Target, the zinc-finger domain-containing transcription factor from Halodesulfovibrio spirochaetisodalis: MVKYIEIEKSGQIYCSDCEQGWIKKFFLKKIKKDIFVCDECESLWFSLKGIILEQSDFFTGYLKRKGYITTEGFDDWDSILEDGDYVNFDEIKDFVEKHKIKVVVLE
Starting binder, a nanobody numbered sequentially along the chain: QVQLVETGGGLVQTGGSLRLSCKASGRTDDILRMGWFRQAPGKERDFVAKIEYSDDSTTYADSVKGRFTISRDNASNMVYLLMNNLKPEDTAVYYCAAVVYDEGNRRGFRPSVYWGQGTQVTVSS
Every structure and every binding outcome described here is a computational inference, not a laboratory observation.

### Step 1: positions 99 and 107

Q: Two mutations go into CDR3 of the parent sequence together, p.Val99Ile and p.Arg107Tyr. What happens to predicted binding?

A: Predicted affinity stays about where it was, and the parent sequence is kept. Binder Val99 rests on target Phe74; Ile99 does the same and also reaches Gly73. Arg107 has no steady target contact, whereas Tyr107 packs against Phe26 and Asp39. Elsewhere, binder Phe109 lets go of Asp39, Arg110 drops a side-chain hydrogen bond to the backbone of Trp77, and Val113 moves from Phe74 to Asp76. The new contacts are probably offset by the lost ones.

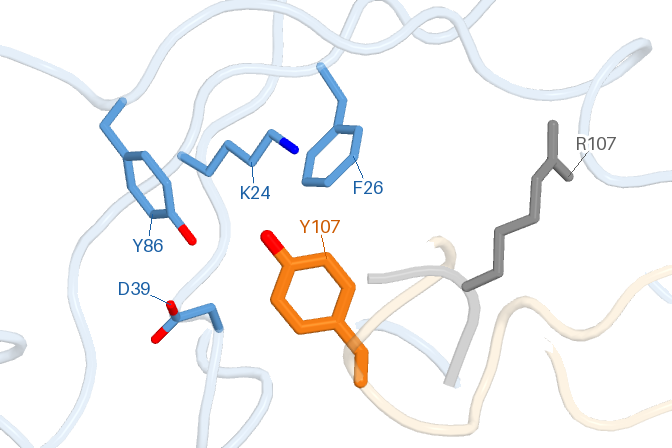
p.Arg107Tyr with target residues Lys24, Phe26, Asp39 and Tyr86; the old side chain is gray, the new one orange and the target blue. Dashes in these pictures mark polar contacts in a single prediction; a bond that most other predictions lack is treated as absent in the text.

### Step 2: position 35

Q: Gly35 lies in CDR1. How does the parent sequence respond to p.Gly35Lys?

A: A large predicted loss follows, so Gly35 stays. The glycine has only a marginal contact with target Phe74, yet with Lys35 the model no longer places this residue reliably against the target. Size offers a likely reason: glycine has no side chain, and a long, charged one may not fit in the same space.

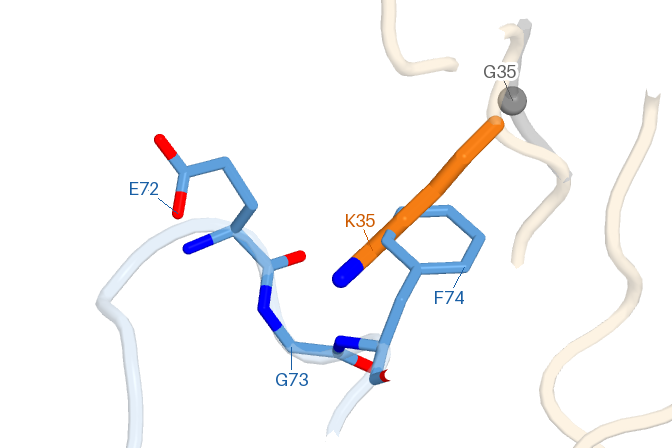
p.Gly35Lys with target residues Glu72, Gly73 and Phe74.

### Step 3: position 105

Q: Asn105 sits in CDR3. Does p.Asn105Thr change the modelled interface?

A: Hardly at all: the mutant is expected to bind about as well as the parent sequence, which is retained. Neither Asn105 nor Thr105 holds a steady target contact. Nearby, binder Arg110 loses its hydrogen bond to the Trp77 backbone and its salt bridge with Asp78. The contacts do not show why those losses cost so little.

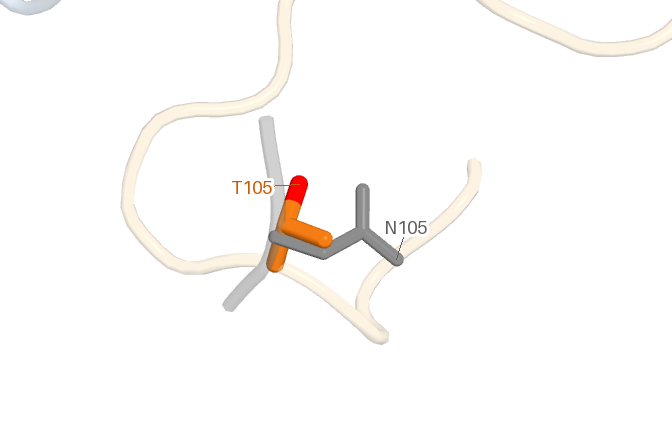
p.Asn105Thr, with no target residue close enough to be drawn.

### Step 4: positions 106 and 107

Q: Two neighboring CDR3 arginines are replaced at once, by p.Arg106Lys and p.Arg107Tyr. Is the result a stronger or a weaker binder?

A: Neither, as far as the prediction can tell, and both arginines remain in the parent sequence. Arg106 packs on target Asp83 and forms a salt bridge with it, though it also lies near the like-charged Lys24. Lys106 has only slight contact with Asp39 and Tyr86. Tyr107 gains packing on Phe26, while Arg110 loses its hydrogen bond to the Trp77 backbone. The aromatic contact may compensate for the lost charge pairing, but the two mutations cannot be separated here.

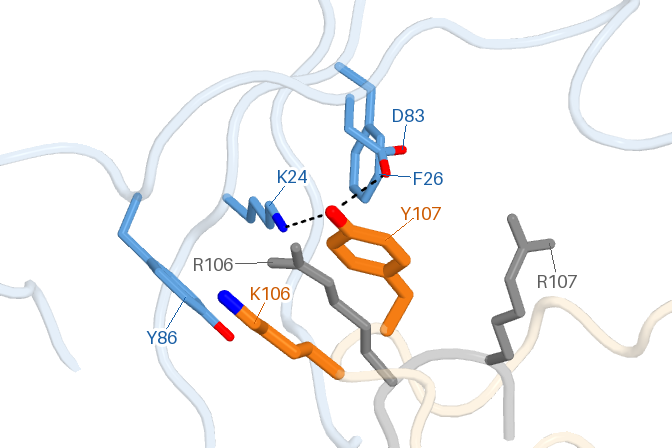
p.Arg106Lys and p.Arg107Tyr with target residues Lys24, Phe26, Asp83 and Tyr86.

### Step 5: position 106, aromatic

Q: What if the charge at this CDR3 position gives way to an aromatic ring, through p.Arg106Phe?

A: Predicted affinity is essentially unchanged, and the parent sequence carries on with Arg106. The salt bridge with Asp83 disappears. In its place, Phe106 packs against Lys24, Phe26, Val37, Cys38 and Asp39 of the target. Binder Phe109 gives up Phe26, and Arg110 again loses the Trp77 backbone. A plausible reading is that nonpolar packing makes up for the missing charge pair.

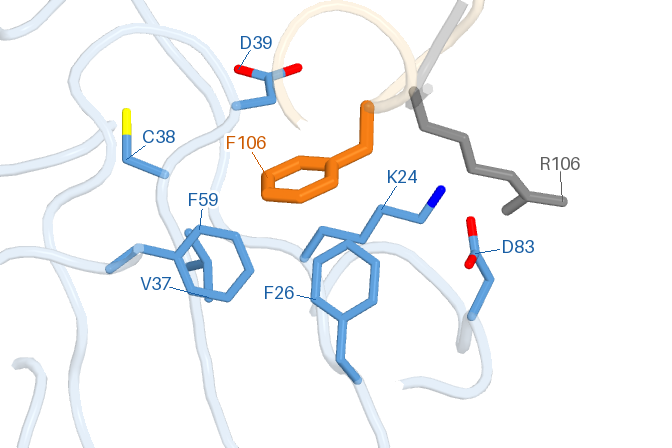
p.Arg106Phe with target residues Lys24, Phe26, Val37, Cys38, Asp39, Phe59 and Asp83.

### Step 6: position 110

Q: Arg110 is also in CDR3. How does p.Arg110His fare?

A: The modelled interface neither improves nor deteriorates noticeably, so Arg110 is kept. The arginine packs on target Trp77, hydrogen-bonds to that residue's backbone, and forms salt bridges with Asp78 and Asp83. His110 still packs on Trp77 and has a hydrogen bond to Asp83. The retained ring contact and polar link may be enough to hold binding level.

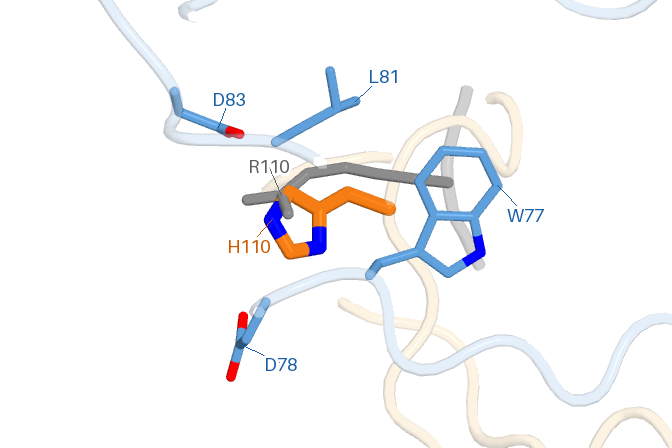
p.Arg110His with target residues Trp77, Asp78, Leu81 and Asp83.

### Step 7: position 50

Q: Lys50 belongs to CDR2. What does p.Lys50Asn do?

A: It is expected to be a weaker binder, by a plain margin, and the parent sequence keeps its lysine. Lys50 uses its side chain to hydrogen-bond to the backbone of target Thr71 and Glu72, and it packs on Glu72 and Phe74. Asn50 cannot be placed with any certainty. Asparagine is shorter and uncharged, so it probably cannot replace lysine beside acidic Glu72.

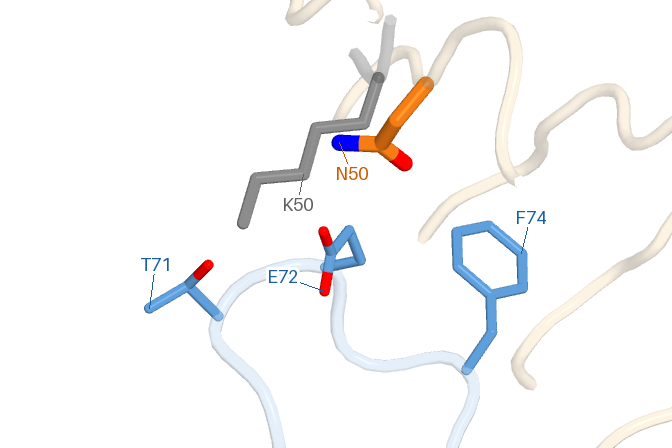
p.Lys50Asn with target residues Thr71, Glu72 and Phe74.

### Step 8: position 113

Q: Near the end of CDR3, p.Val113Phe exchanges a small nonpolar side chain for a large one. Does predicted affinity rise or fall?

A: It falls plainly, and Val113 stays in the parent sequence. The valine packs on target Phe74; the model gives no dependable placement for Phe113. Both residues are nonpolar, which points to size as the likelier problem.

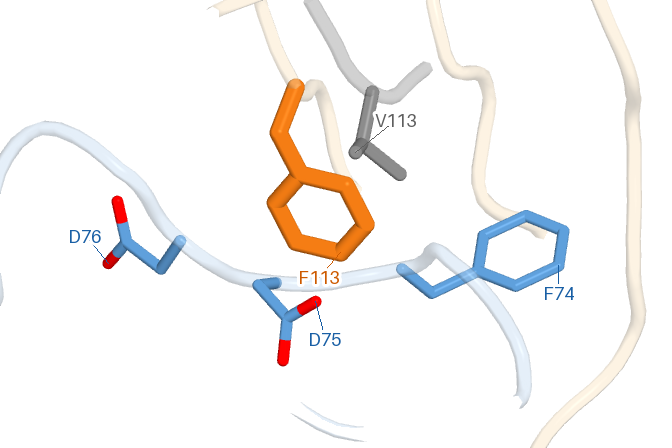
p.Val113Phe with target residues Phe74, Asp75 and Asp76.

### Step 9: position 98

Q: Ala98 is an early CDR3 residue. What follows from p.Ala98Pro?

A: A plain predicted loss, which leaves the parent sequence as it was. Ala98 has no more than a glancing contact with target Phe74, and Pro98 has no reliably modelled position. So little contact is at stake that the contacts do not explain the result.

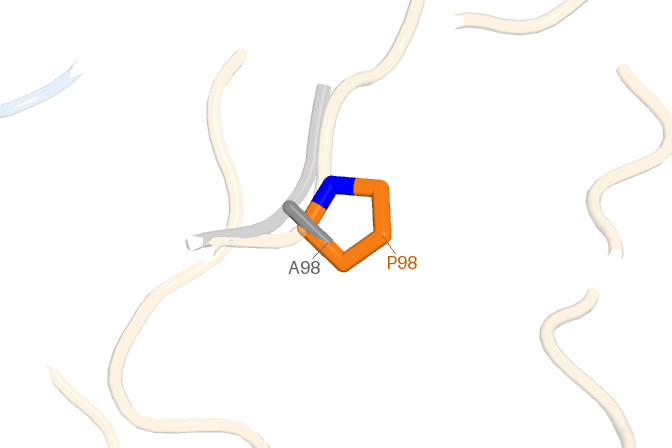
p.Ala98Pro, with no target residue close enough to be drawn.

### Step 10: positions 109 and 111

Q: Two CDR3 mutations arrive together, p.Phe109Tyr and p.Pro111Thr. Where does the pair land against the parent sequence?

A: Level with it, according to the prediction, so neither mutation is carried forward. Phe109 packs on target Phe26, Val37, Asp39, Glu42 and Phe59. Tyr109 keeps Phe26 and Phe59 and adds Trp77 and Leu81. Pro111 packs on Trp77, which Thr111 scarcely meets, and Arg110 loses both its packing on Trp77 and its hydrogen bond to that backbone. The tyrosine's new nonpolar neighbors may balance these losses, though the pair hides each separate effect.

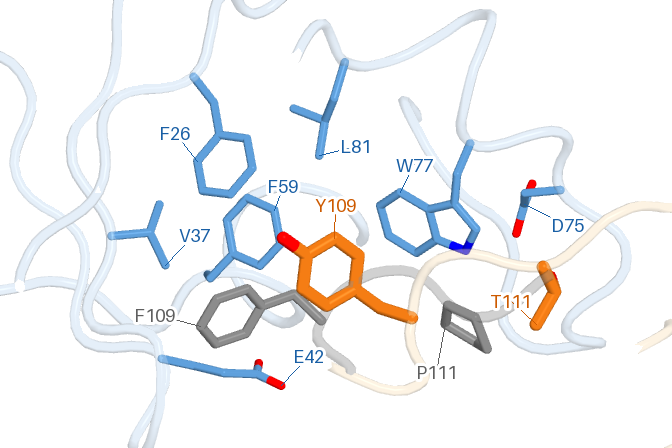
p.Phe109Tyr and p.Pro111Thr with target residues Phe26, Val37, Glu42, Phe59, Asp75, Trp77 and Leu81.

### Step 11: positions 109 and 110

Q: p.Phe109Tyr returns, this time beside p.Arg110Lys. Is there a predicted gain or a loss?

A: No clear shift in either direction; the parent sequence is unchanged. Tyr109 now packs only on target Phe59, while its backbone hydrogen-bonds to Trp77. Lys110 retains packing on Trp77 and the salt bridge with Asp83, but not the one with Asp78. Binder Arg106 adds a salt bridge with Asp39. Keeping a positive charge at position 110 preserves part of the original pairing, which may help explain the level result.

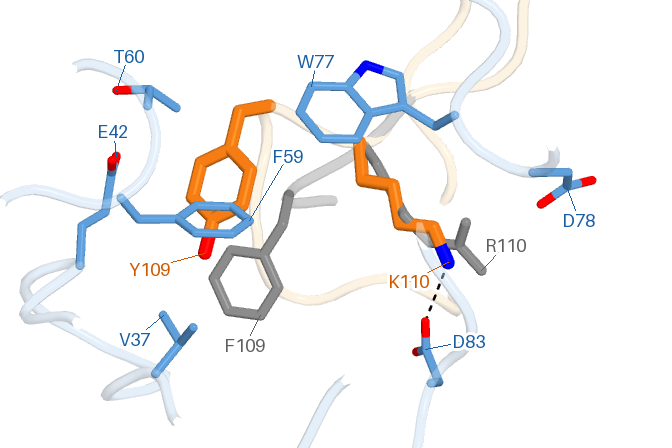
p.Phe109Tyr and p.Arg110Lys with target residues Val37, Glu42, Phe59, Thr60, Trp77, Asp78 and Asp83.

### Step 12: positions 35 and 109

Q: The next pair joins CDR1 to CDR3: p.Gly35Pro with p.Phe109Tyr. How does the modelled interface respond?

A: It deteriorates severely, and the parent sequence remains in place. Neither Pro35 nor Tyr109 has a trustworthy position against the target, so the slight contact of Gly35 with Phe74 and the broad packing of Phe109 are both lost. Because Tyr109 appears in two earlier pairs without such a drop, suspicion falls on Pro35, but this pair alone cannot prove it.

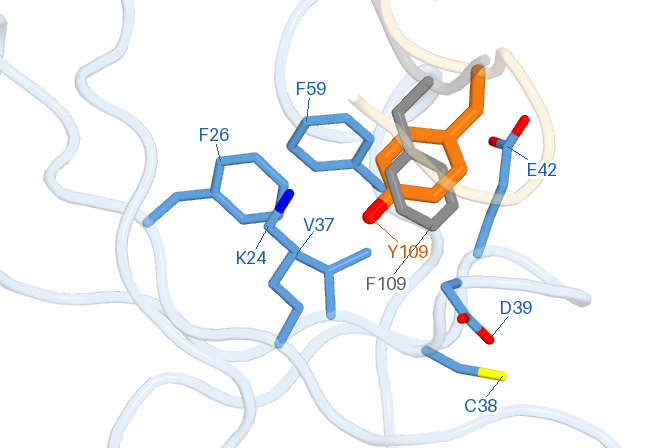
p.Phe109Tyr with target residues Lys24, Phe26, Val37, Cys38, Asp39, Glu42 and Phe59.

### Step 13: position 109, histidine

Q: On its own, what does p.Phe109His do in CDR3?

A: Predicted binding holds steady, and Phe109 stays in the parent sequence. That is surprising given the contacts: the phenylalanine touches five target residues, whereas His109 has only a faint contact with Glu42. Arg110 also loses its hydrogen bond to the Trp77 backbone. The contacts leave this tolerance unexplained.

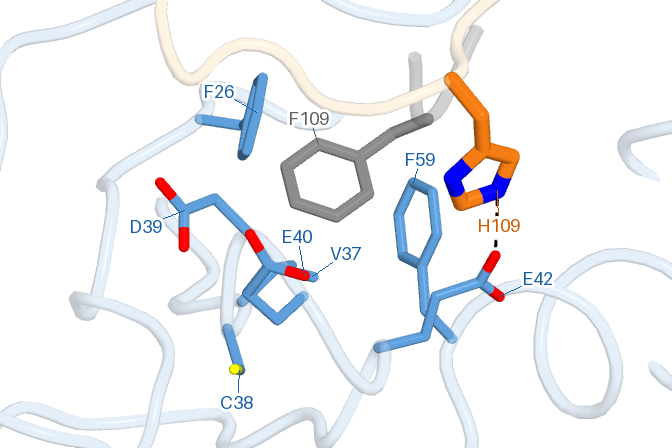
p.Phe109His with target residues Phe26, Val37, Cys38, Asp39, Glu40, Glu42 and Phe59.

### Step 14: position 106, tryptophan

Q: Position 106 now receives the largest aromatic side chain, through p.Arg106Trp. Stronger or weaker?

A: About equal, by prediction, so the parent sequence still has Arg106. The salt bridge with target Asp83 is gone; Trp106 packs on Lys24 and hydrogen-bonds to Tyr86. Binder Phe109 loses Phe26 and Asp39, and Arg110 loses the Trp77 backbone. As with Phe106, new aromatic contact seems to stand in for the old charge pair.

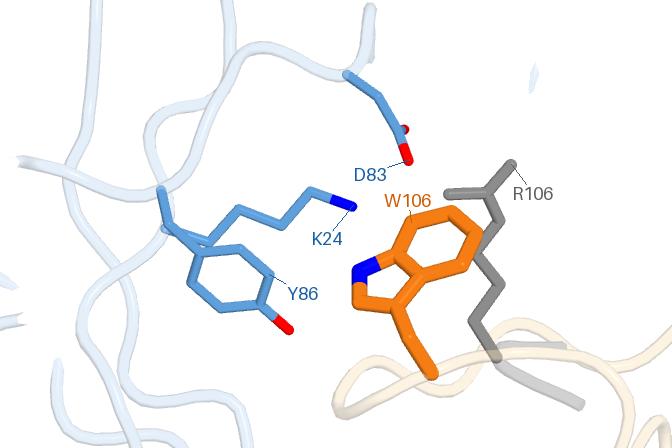
p.Arg106Trp with target residues Lys24, Asp83 and Tyr86.

### Step 15: position 110, aliphatic

Q: What becomes of the parent sequence when p.Arg110Ile removes the charge at this CDR3 position altogether?

A: Predicted affinity increases plainly, and Ile110 enters the parent sequence. The arginine's salt bridges with target Asp78 and Asp83 and its hydrogen bond to the Trp77 backbone all go. Ile110 packs instead on Phe26, Phe59 and Trp77. Nearby, the backbone of binder Arg106 hydrogen-bonds to Lys24, and Arg107 packs on Trp77 and Asp78. The likely reason is that a nonpolar side chain suits this aromatic patch better than a charged one.

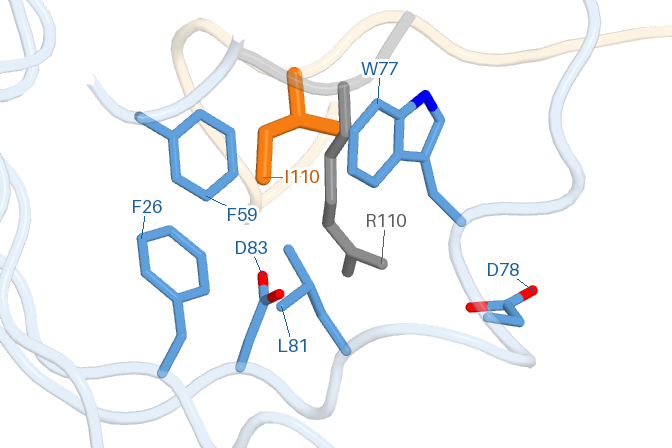
p.Arg110Ile with target residues Phe26, Phe59, Trp77, Asp78, Leu81 and Asp83.

### Step 16: positions 104 and 105

Q: With Ile110 in place, two more CDR3 mutations are added, p.Gly104Arg and p.Asn105Thr. What is the effect?

A: A large predicted gain, and both mutations join the parent sequence. Gly104 and Asn105 had no steady target contacts. Arg104 forms salt bridges with target Asp78 and Asp83, and its backbone hydrogen-bonds to Lys24. Thr105 packs on Asp39. The binder also shifts on the target: Arg106 gains packing and a backbone-to-backbone hydrogen bond with Asp39, plus a side-chain hydrogen bond to the Gln20 backbone, but its own backbone bond to Lys24 is lost. Arg107 leaves Trp77 and Asp78. Arg104 probably helps by restoring positive charge beside the two aspartates, though the pair was not split in this background.

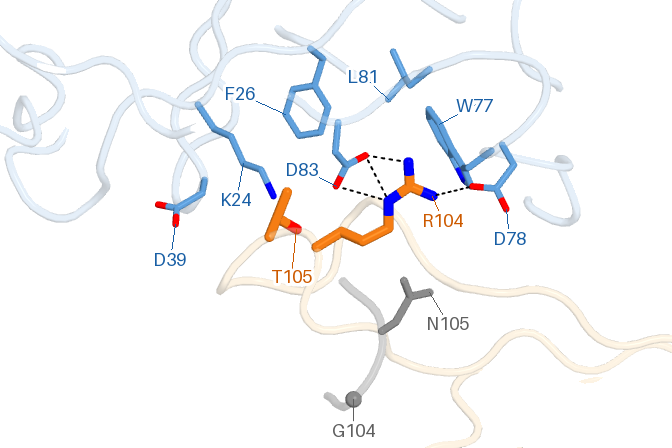
p.Gly104Arg and p.Asn105Thr with target residues Lys24, Phe26, Asp39, Trp77, Asp78, Leu81 and Asp83.

### Step 17: position 109, aliphatic

Q: Ile110 is now part of the parent sequence. Can its neighbor also be isoleucine, through p.Phe109Ile?

A: The mutant is expected to be a far weaker binder, so Phe109 stays. In this parent, Phe109 packs on target Val37, Asp39, Glu42 and Phe59; Ile109 keeps only Glu42 and Phe59. Loss of the aromatic ring is a reasonable suspect, since Tyr109 in two pairs and His109 alone held level, albeit in the earlier parent.

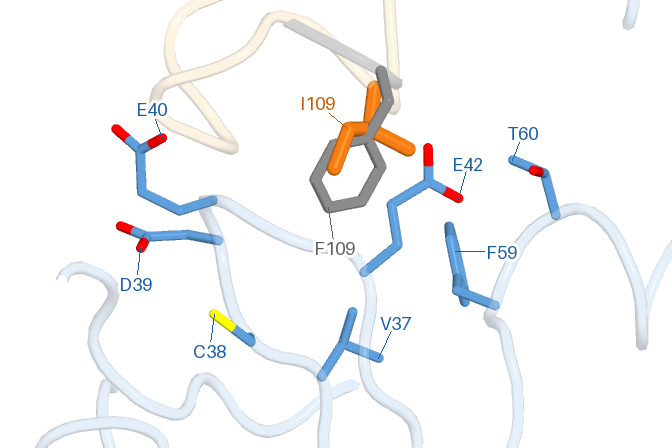
p.Phe109Ile with target residues Val37, Cys38, Asp39, Glu40, Glu42, Phe59 and Thr60.

### Step 18: position 110, valine

Q: Position 110 comes up once more, with p.Ile110Val trimming the side chain slightly. Does the prediction move?

A: It barely moves, and the parent sequence keeps Ile110. Ile110 packs on target Phe26, Phe59, Trp77 and Leu81; Val110 holds all but Phe26. Binder Thr105 picks up Phe26, while Arg107 trades a hydrogen bond to the Glu40 backbone for a salt bridge with Glu40. Both side chains are nonpolar and similar in size, which fits the level outcome.

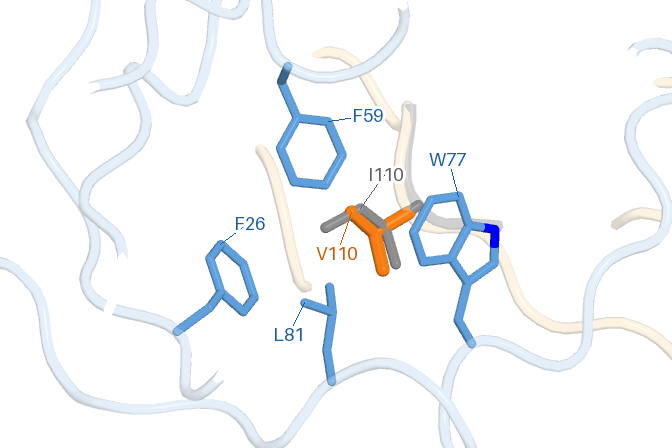
p.Ile110Val with target residues Phe26, Phe59, Trp77 and Leu81.

### What this target wants from a binder

The best design overall carries p.Gly104Arg, p.Asn105Thr and p.Arg110Ile, and has a large predicted gain over the starting binder: QVQLVETGGGLVQTGGSLRLSCKASGRTDDILRMGWFRQAPGKERDFVAKIEYSDDSTTYADSVKGRFTISRDNASNMVYLLMNNLKPEDTAVYYCAAVVYDERTRRGFIPSVYWGQGTQVTVSS

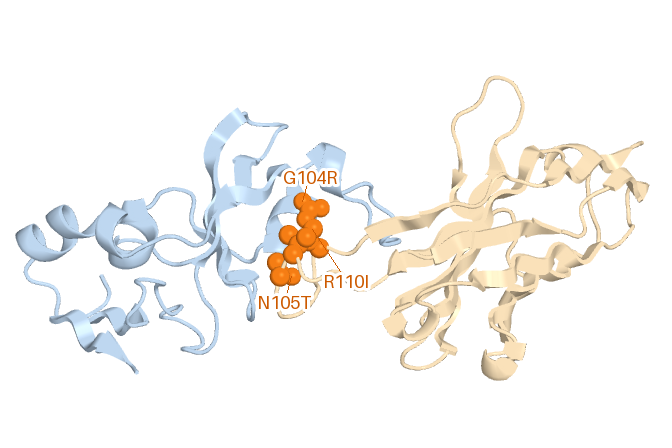
The whole final complex, with the target pale blue, the binder pale orange, and the side chains at 104, 105 and 110 as orange spheres.

The predictions favor a CDR3 that sets nonpolar and positively charged side chains against different parts of the target. At position 110, a medium-sized aliphatic residue suits the patch formed by Phe26, Phe59, Trp77 and Leu81: isoleucine improves on arginine, and valine matches isoleucine. At position 104, arginine can pair with Asp78 and Asp83. Its gain came together with Thr105, which made little difference alone in the earlier parent, so Arg104 is the likelier contributor but not a proven one.

Position 109 seems to want an aromatic side chain. Isoleucine there brings a large predicted loss, though the aromatic alternatives were tried only before Ile110 arrived. Position 106 is more forgiving: phenylalanine and tryptophan alone, and lysine in a pair, all held level in the starting background. In the final design, Arg106 and Arg107 form salt bridges with Asp39 and Glu42, but replacements for them were not tested there.

Around target Phe74, the predictions favor leaving the binder's compact residues alone. Keep Gly35, since lysine, and proline in a pair, came with large losses. Keep Val113 rather than a bulky phenylalanine, and avoid proline at 98. In CDR2, keep Lys50, whose long side chain reaches the backbone of Thr71 and Glu72; the shorter asparagine is predicted to weaken binding.